Designing a minibinder against a DUF2635 protein

An arginine stands midway along a target helix, with another arginine, a lysine and a histidine close by and proline- and tyrosine-bearing loops alongside. This is the site on a DUF2635 domain-containing protein from Alphaproteobacteria that an 87-residue minibinder is modelled against. All structures and binding outcomes here are computed, not measured.

Target sequence: MTRLYVKPAEGRTLRDPERGYEAVLPSGKHVPRTNYWLRRIKHGDAIEAKPPKPEKPAKATSAKKED

Starting binder: SNLAFVDGMFPRMLEKVGKKHGASDEQVKILKEALDVVEEQPDGPETEVVAAYAKKQGASDEDAAQLAKIWHRANMLSPGQDPDDLN

This is the structural model for those sequences.
């Protein structure tokens, strides 16, 4: 139900096992909240980011609080 | 943080999925041991690491492929999800 938006961590390779282990671009992508992706975040291969807004984000910050 | 990796969430999922596919207690043990090996190899497909480890432990090619499949299925579940819910 809840989805993640992930990006490769600096200097790391992040791959999608459901897409033939294709590399995830630095801009990131939406992925399901599965053990695989949570493990990538926990291990430091991926960072969790806010989903991008259309053209440009209304908020450029990744603050812990939302409005 | 590497020492805290034994939180049980993913090893329990490996056990649940393994039992669903008829894995023996020894095969489940192999899956859990493979987790340490996978963590040492951060790039490349985890299923290849799992299969190679299983073969090193004496598994046939067929059994190693089955264990790699179980690993993949466990990765595709959400924490606490019933393995049957992917169907």
């Amino acid at each position: 139900m809840t989805r993640l938006y992930v990006k490769p961590a600096e200097g790391r390779t992040l791959r999608d096992p459901e897409r033939g282990y294709e590399a995830v671009l630095p801009s990131g992508k939406h992925v399901p909240r599965t053990n695989y992706w949570l493990r990538r975040i926990k291990h430091g291969d991926a960072i969790e980011a806010k989903p991008p807004k259309p053209e440009k984000p209304a908020k450029a910050t990744s603050a812990k609080k939302e409005d | 943080s590497n020492l805290a990796f034994v939180d049980g969430m993913f090893p329990r999922m490996l056990e649940k999925v393994g039992k669903k596919h008829g894995a023996s207690d020894e095969q489940v043990k192999i899956l859990k041991e493979a987790l340490d090996v996978v963590e040492e190899q951060p790039d490349g497909p985890e299923t290849e690491v799992v299969a190679a480890y299983a073969k090193k432990q004496g598994a046939s090619d067929e059994d190693a492929a089955q264990l790699a499949k179980i690993w993949h299925r466990a990765n595709m579940l959400s924490p606490g999800q019933d393995p049957d819910d992917l169907n």

Every change is to the binder, and each variant is made from and compared with the parent, the best design so far.

Are leucine 35 to methionine, glycine 44 to leucine and leucine 77 to tyrosine tolerated without loss of predicted affinity?

Result: Yes, predicted affinity even improves, and this becomes the parent. Tyr77, in a loop, keeps leucine's backbone hydrogen bonds to target Asn35, while Met35 and Leu44 make no lasting contact. Binder Glu39 gains salt bridges to target Arg39 and Arg40, and binder Asp43 a backbone hydrogen bond to target Arg15, suggesting an indirect benefit.

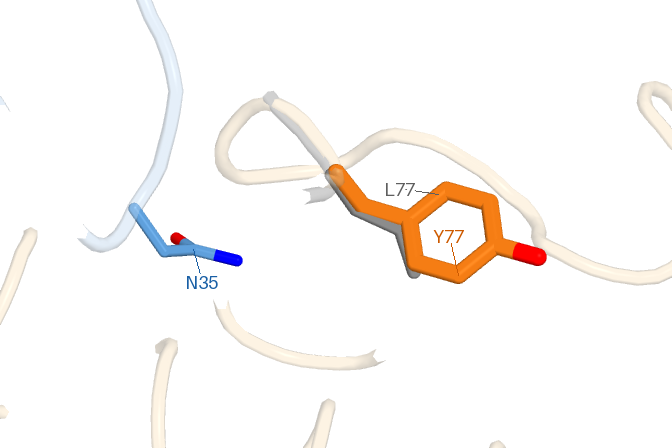
Leucine 77 to tyrosine beside target Asn35, with the old side chain gray, the new one orange and the target blue. In every panel, a dashed line is a polar contact in that particular model; the text counts only contacts that most of the models share.

Do glutamate 40 to alanine, serine 78 to alanine and aspartate 82 to asparagine weaken modelled binding?

Result: No, it is about equivalent, and the parent stays. Positions 40 and 82 have no regular target partner. Without its hydroxyl, loop residue 78 cannot hydrogen-bond to the backbone of target Arg33, and binder Glu39 loses its salt bridges, at no evident net cost.

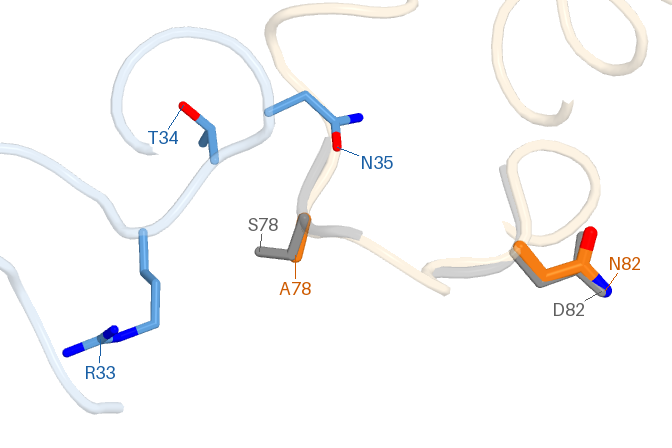
Serine 78 to alanine and aspartate 82 to asparagine, with target Arg33, Thr34 and Asn35.

Is the variant with tryptophan 71 to tyrosine, histidine 72 to glutamate and alanine 74 to aspartate predicted to be stronger or weaker?

Result: Far weaker in prediction, with no reliable placement on the target. In the parent's fourth helix, Trp71 grazes target Arg39, His72 rests on target Pro17, and Ala74's backbone bonds to target Asn35. New charges may disrupt this close fit, or the fold may need tryptophan's bulk.

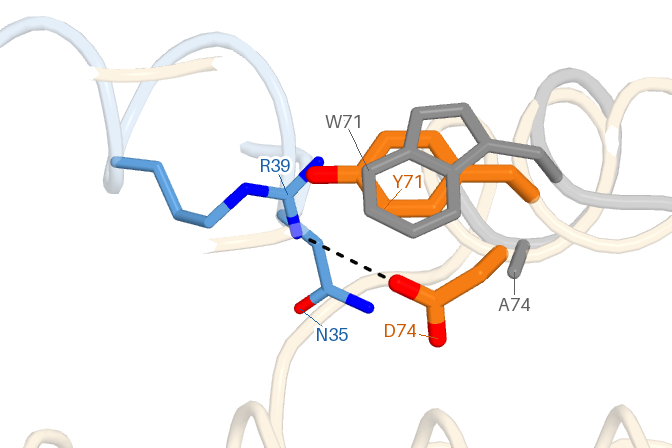
Alanine 74 to aspartate and tryptophan 71 to tyrosine, with target Asn35 and Arg39.

Do phenylalanine 10 to glutamine and methionine 76 to threonine make the binder stick better in the model?

Result: No, predicted binding is much worse. In the first helix, Phe10 lies against target Asn35 and Arg39, but glutamine keeps only Asn35. Thr76 still meets target Pro17 and Glu18, yet neighboring binder residues lose backbone bonds to Asn35 and packing on target Tyr36. Smaller, more polar side chains probably support this region poorly.

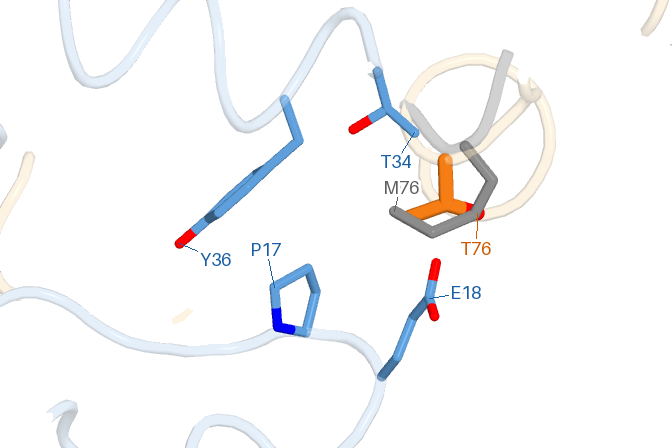
Methionine 76 to threonine, with target Pro17, Glu18, Thr34 and Tyr36.

Are threonine 47 to leucine, alanine 74 to leucine and methionine 76 to valine a predicted improvement?

Result: No, a large step backward in prediction. Position 47 still only skims target Tyr21, and Leu74 keeps the backbone bond to target Asn35. Val76 gives up methionine's packing on target Pro17 and Glu18; a short, branched side chain may fit this helix end badly.

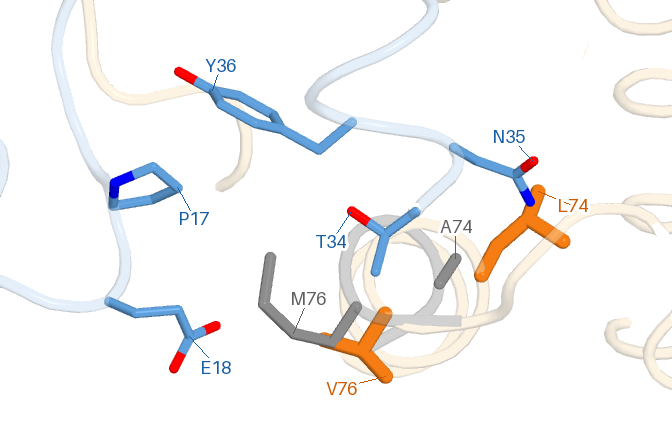
Methionine 76 to valine and alanine 74 to leucine, with target Pro17, Glu18 and Asn35.

Does predicted affinity survive alanine 4 to methionine and phenylalanine 10 to tyrosine?

Result: No, it falls. Met4 loses alanine's faint contact with target Lys42, while Tyr10 covers target Asn35 and Arg39 as phenylalanine does. The contacts do not clearly explain the loss.

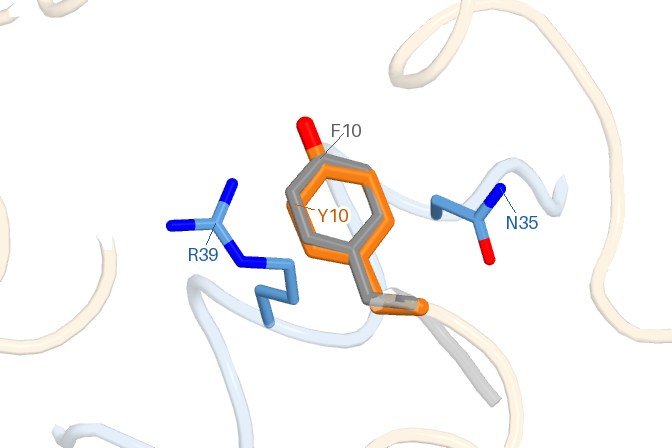
Phenylalanine 10 to tyrosine, with target Asn35 and Arg39.

Would tyrosine 53 to phenylalanine, lysine 69 to arginine and serine 78 to alanine make a weaker binder in the model?

Result: It is predicted to be stronger, in fact, and becomes the parent. Helix positions 53 and 69 do not engage the target. Ala78 again forfeits the hydrogen bond to target Arg33, and binder Glu39 its salt bridges, so contacts do not account for the gain.

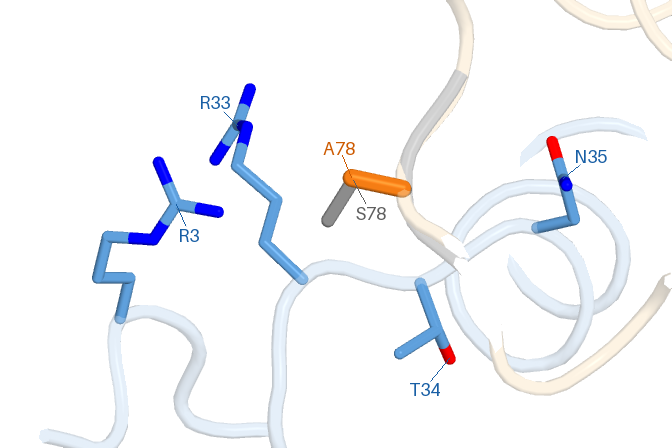
Serine 78 to alanine, with target Arg3, Arg33, Thr34 and Asn35.

With lysine 16 to arginine, glutamate 40 to alanine and leucine 86 to glutamate, is modelled binding stronger or weaker?

Result: Weaker, by prediction. None of these positions holds the target before or after, so any cause is probably indirect.

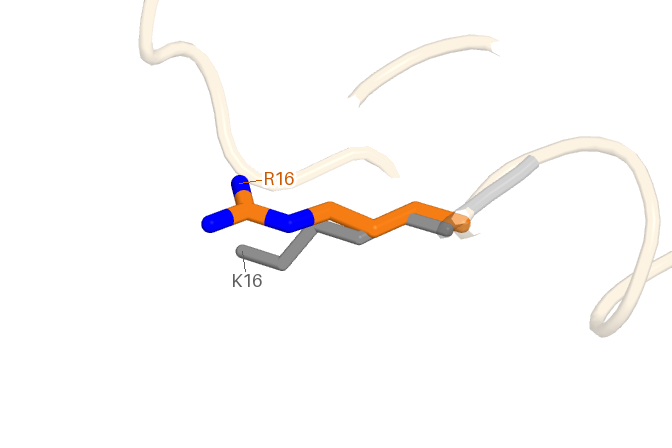
Lysine 16 to arginine, with no target residue near enough to draw.

Do proline 11 to alanine and glutamate 40 to alanine help the binder stick in the model?

Result: Yes, predicted binding improves, and this is the new parent. Neither position contacts the target, but binder Glu39 regains its salt bridges to target Arg39 and Arg40, despite nearing the like-charged target Asp45. Alanine may steady the first helix by restoring the backbone hydrogen that proline lacks, though that change is never tested alone.

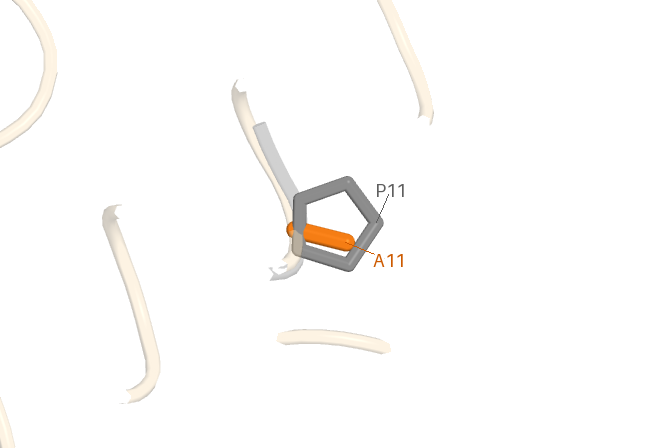
Proline 11 to alanine, with no target residue within drawing range.

Do leucine 3 to valine, aspartate 7 to histidine and aspartate 43 to serine improve on the parent's predicted binding?

Result: No, the prediction is far worse. Shorter Val3 loses leucine's packing on target Ile41 and Lys42. His7 drops aspartate's salt bridge to Lys42 and hydrogen bond to target His43, and Ser43 loses a hydrogen bond to target Thr13. Removing acids from a basic site is plausibly costly.

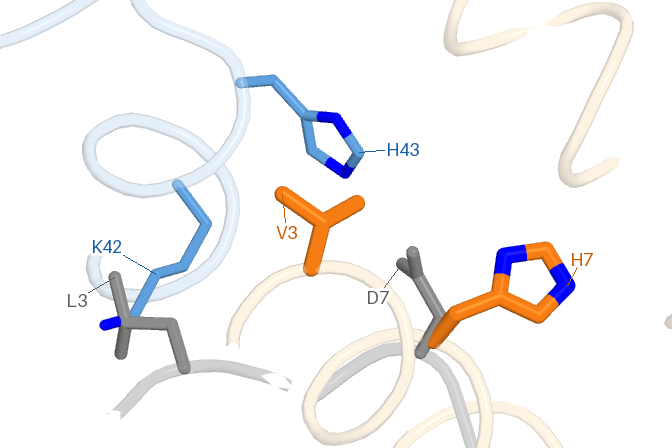
Leucine 3 to valine and aspartate 7 to histidine near target Lys42 and His43, with the parent overlaid on the new pose.

Can the binder take phenylalanine 10 to glutamine, glutamate 46 to glutamine and alanine 74 to histidine without losing predicted affinity?

Result: No, predicted affinity drops sharply. In the third helix, neutral Gln46 still touches target Tyr36 but cannot form glutamate's salt bridges to target Arg39 and Arg40. Gln10 hydrogen-bonds to Arg39 while leaving target Asn35, and His74 keeps its backbone bond. The lost charge and ring are both likely contributors.

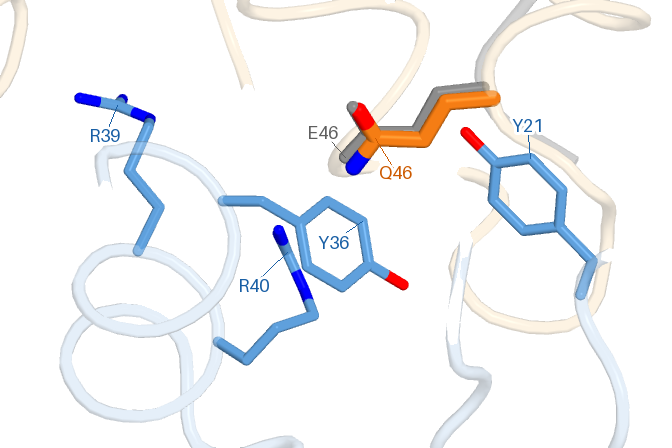
Glutamate 46 to glutamine, with target Tyr21, Tyr36, Arg39 and Arg40.

Is modelled binding weakened by serine 1 to lysine, aspartate 43 to lysine and tyrosine 77 to glutamate?

Result: Yes, greatly, in the model. Position 1 still just brushes target Arg33, and Glu77 retains the backbone bonds to target Asn35. Lys43 loses aspartate's hydrogen bonds to target Thr13 and Arg15, and its positive charge may be unwelcome beside that arginine.

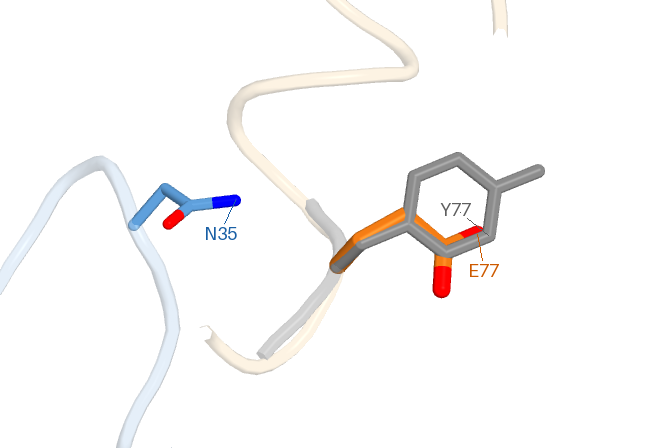
Tyrosine 77 to glutamate, with target Asn35.

Do glutamate 46 to serine and proline 79 to asparagine give stronger or weaker predicted binding?

Result: Far weaker, with no dependable pose predicted. Serine lacks the charge and reach that pair Glu46 with target Arg39 and Arg40, and asparagine lacks the rigid ring that Pro79 sets against target Asn35 and Leu38. Either could matter.

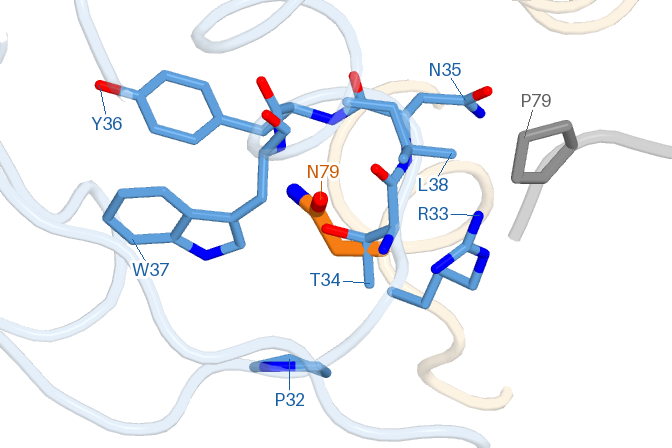
Proline 79 to asparagine, overlaid on the parent's pose, with target residues Pro32 through Leu38.

Does the modelled grip tighten with phenylalanine 10 to valine, methionine 13 to isoleucine and proline 79 to serine?

Result: No, predicted binding is much poorer. Val10 no longer reaches target Arg39, and position 13 remains marginal. Ser79 keeps target Leu38 but trades target Asn35 for a backbone bond to target Arg33. Binder Ala74 and Asn75 lose backbone bonds to Asn35, suggesting the segment has slipped.

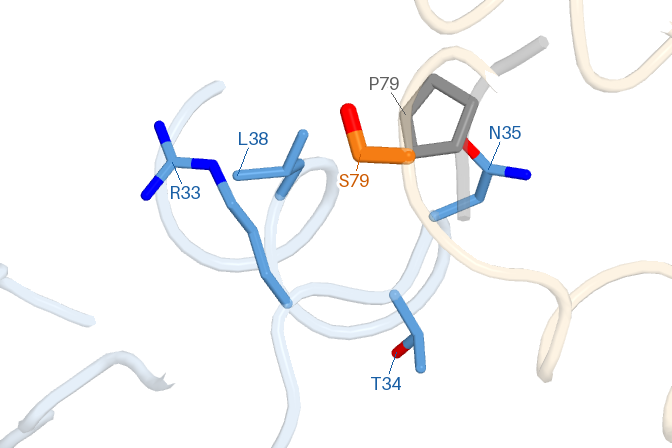
Proline 79 to serine, with target Arg33, Thr34, Asn35 and Leu38.

Are aspartate 7 to methionine and phenylalanine 10 to tryptophan a predicted step forward?

Result: No, a large predicted setback. Uncharged Met7 loses the salt bridge to target Lys42 and hydrogen bond to target His43. Trp10 keeps phenylalanine's partners, but binder Leu3 and Val6 lose packing along the target helix, perhaps pushed off by the larger ring.

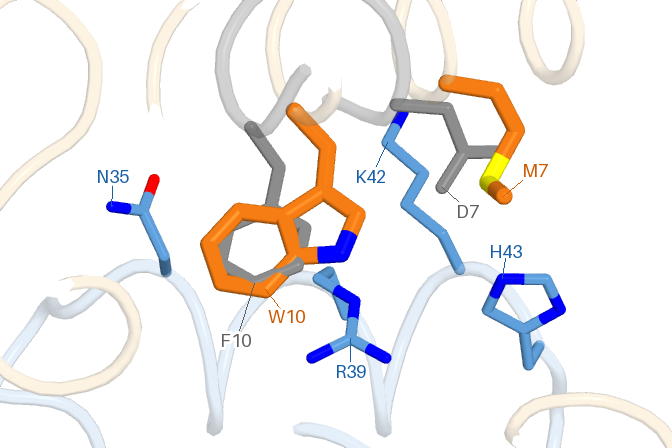
Phenylalanine 10 to tryptophan and aspartate 7 to methionine, with target Asn35, Arg39, Lys42 and His43.

Are tyrosine 77 to serine and proline 79 to leucine tolerated in the model?

Result: No, predicted affinity is lost. Ser77 preserves the backbone bonds to target Asn35, while Leu79 keeps target Leu38 but leaves Asn35. Leucine may supply proline's nonpolar surface without its hold on the loop's shape.

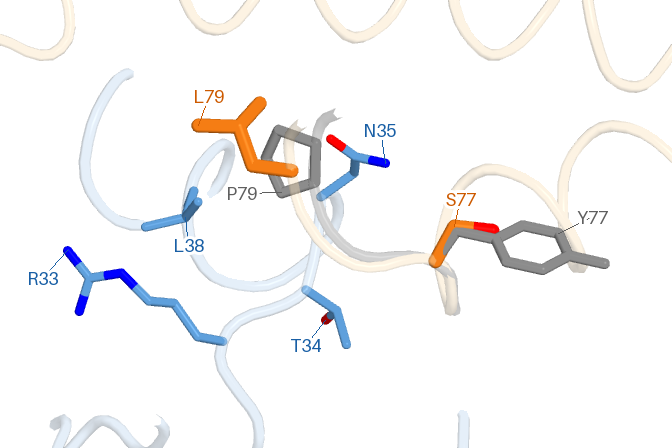
Proline 79 to leucine and tyrosine 77 to serine, with target Arg33, Thr34, Asn35 and Leu38.

Do proline 45 to methionine and glutamate 46 to asparagine make a weaker predicted binder?

Result: Yes, weaker in prediction. Met45 rests on target Tyr21 as proline does. Asn46 gains a backbone bond to Tyr21 but loses target Tyr36 and the salt bridges to target Arg39 and Arg40. Binder Asp7 now pairs with Arg39, apparently without making up the difference.

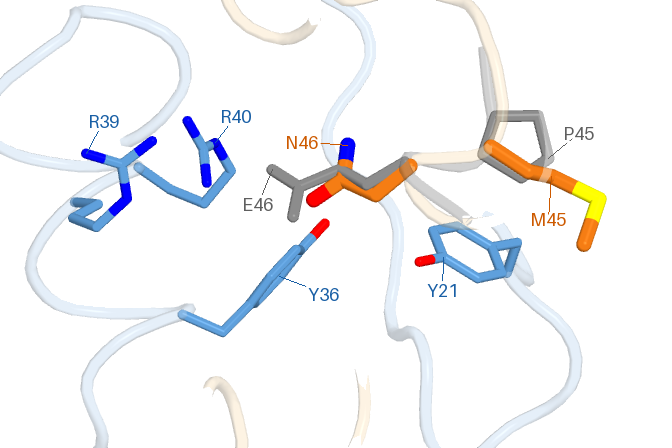
Glutamate 46 to asparagine and proline 45 to methionine, with target Tyr21, Tyr36, Arg39 and Arg40.

The best design is the variant that introduces proline 11 to alanine and glutamate 40 to alanine, inheriting Met35, Leu44, Phe53, Arg69, Tyr77 and Ala78. It is predicted to bind far better than the start, with a confidently modelled interface.

Final binder: SNLAFVDGMFARMLEKVGKKHGASDEQVKILKEAMDVVEAQPDLPETEVVAAFAKKQGASDEDAAQLARIWHRANMYAPGQDPDDLN

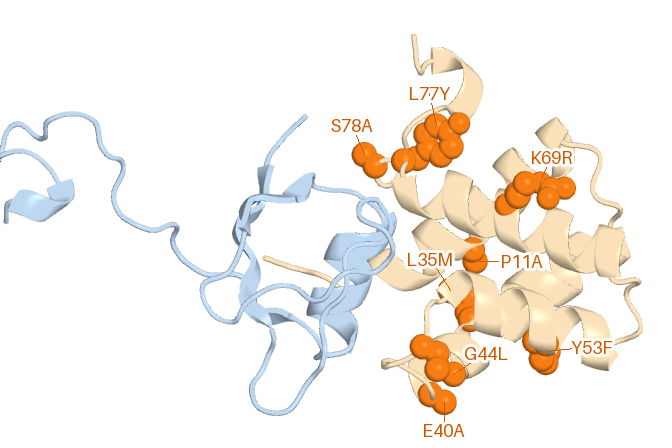
The final complex, with the target pale blue, the binder pale orange and side chains differing from the start as orange spheres.

The predictions favor acids facing this basic site: binder Glu46, assisted by Glu39, at target Arg39 and Arg40; binder Asp7 at target Lys42 and His43; and binder Asp43 at target Thr13 and Arg15. They also favor closely fitted nonpolar groups: binder Phe10 on target Asn35 and Arg39, binder Leu3 and Val6 along the target helix, binder Met76 on target Pro17 and Glu18, and binder Pro79 on target Asn35 and Leu38. Binder residues 74, 75 and 77 hold target Asn35 through their backbone, and position 77 keeps those bonds with every side chain tried.

The predictions discourage removing the acids at binder positions 7, 43 and 46, replacing Ala74, Phe10 or Pro79, and shortening Met76. Because changes always come in groups, these are patterns rather than isolated effects. The predicted gains leave those residues intact and come mostly with changes away from direct contact.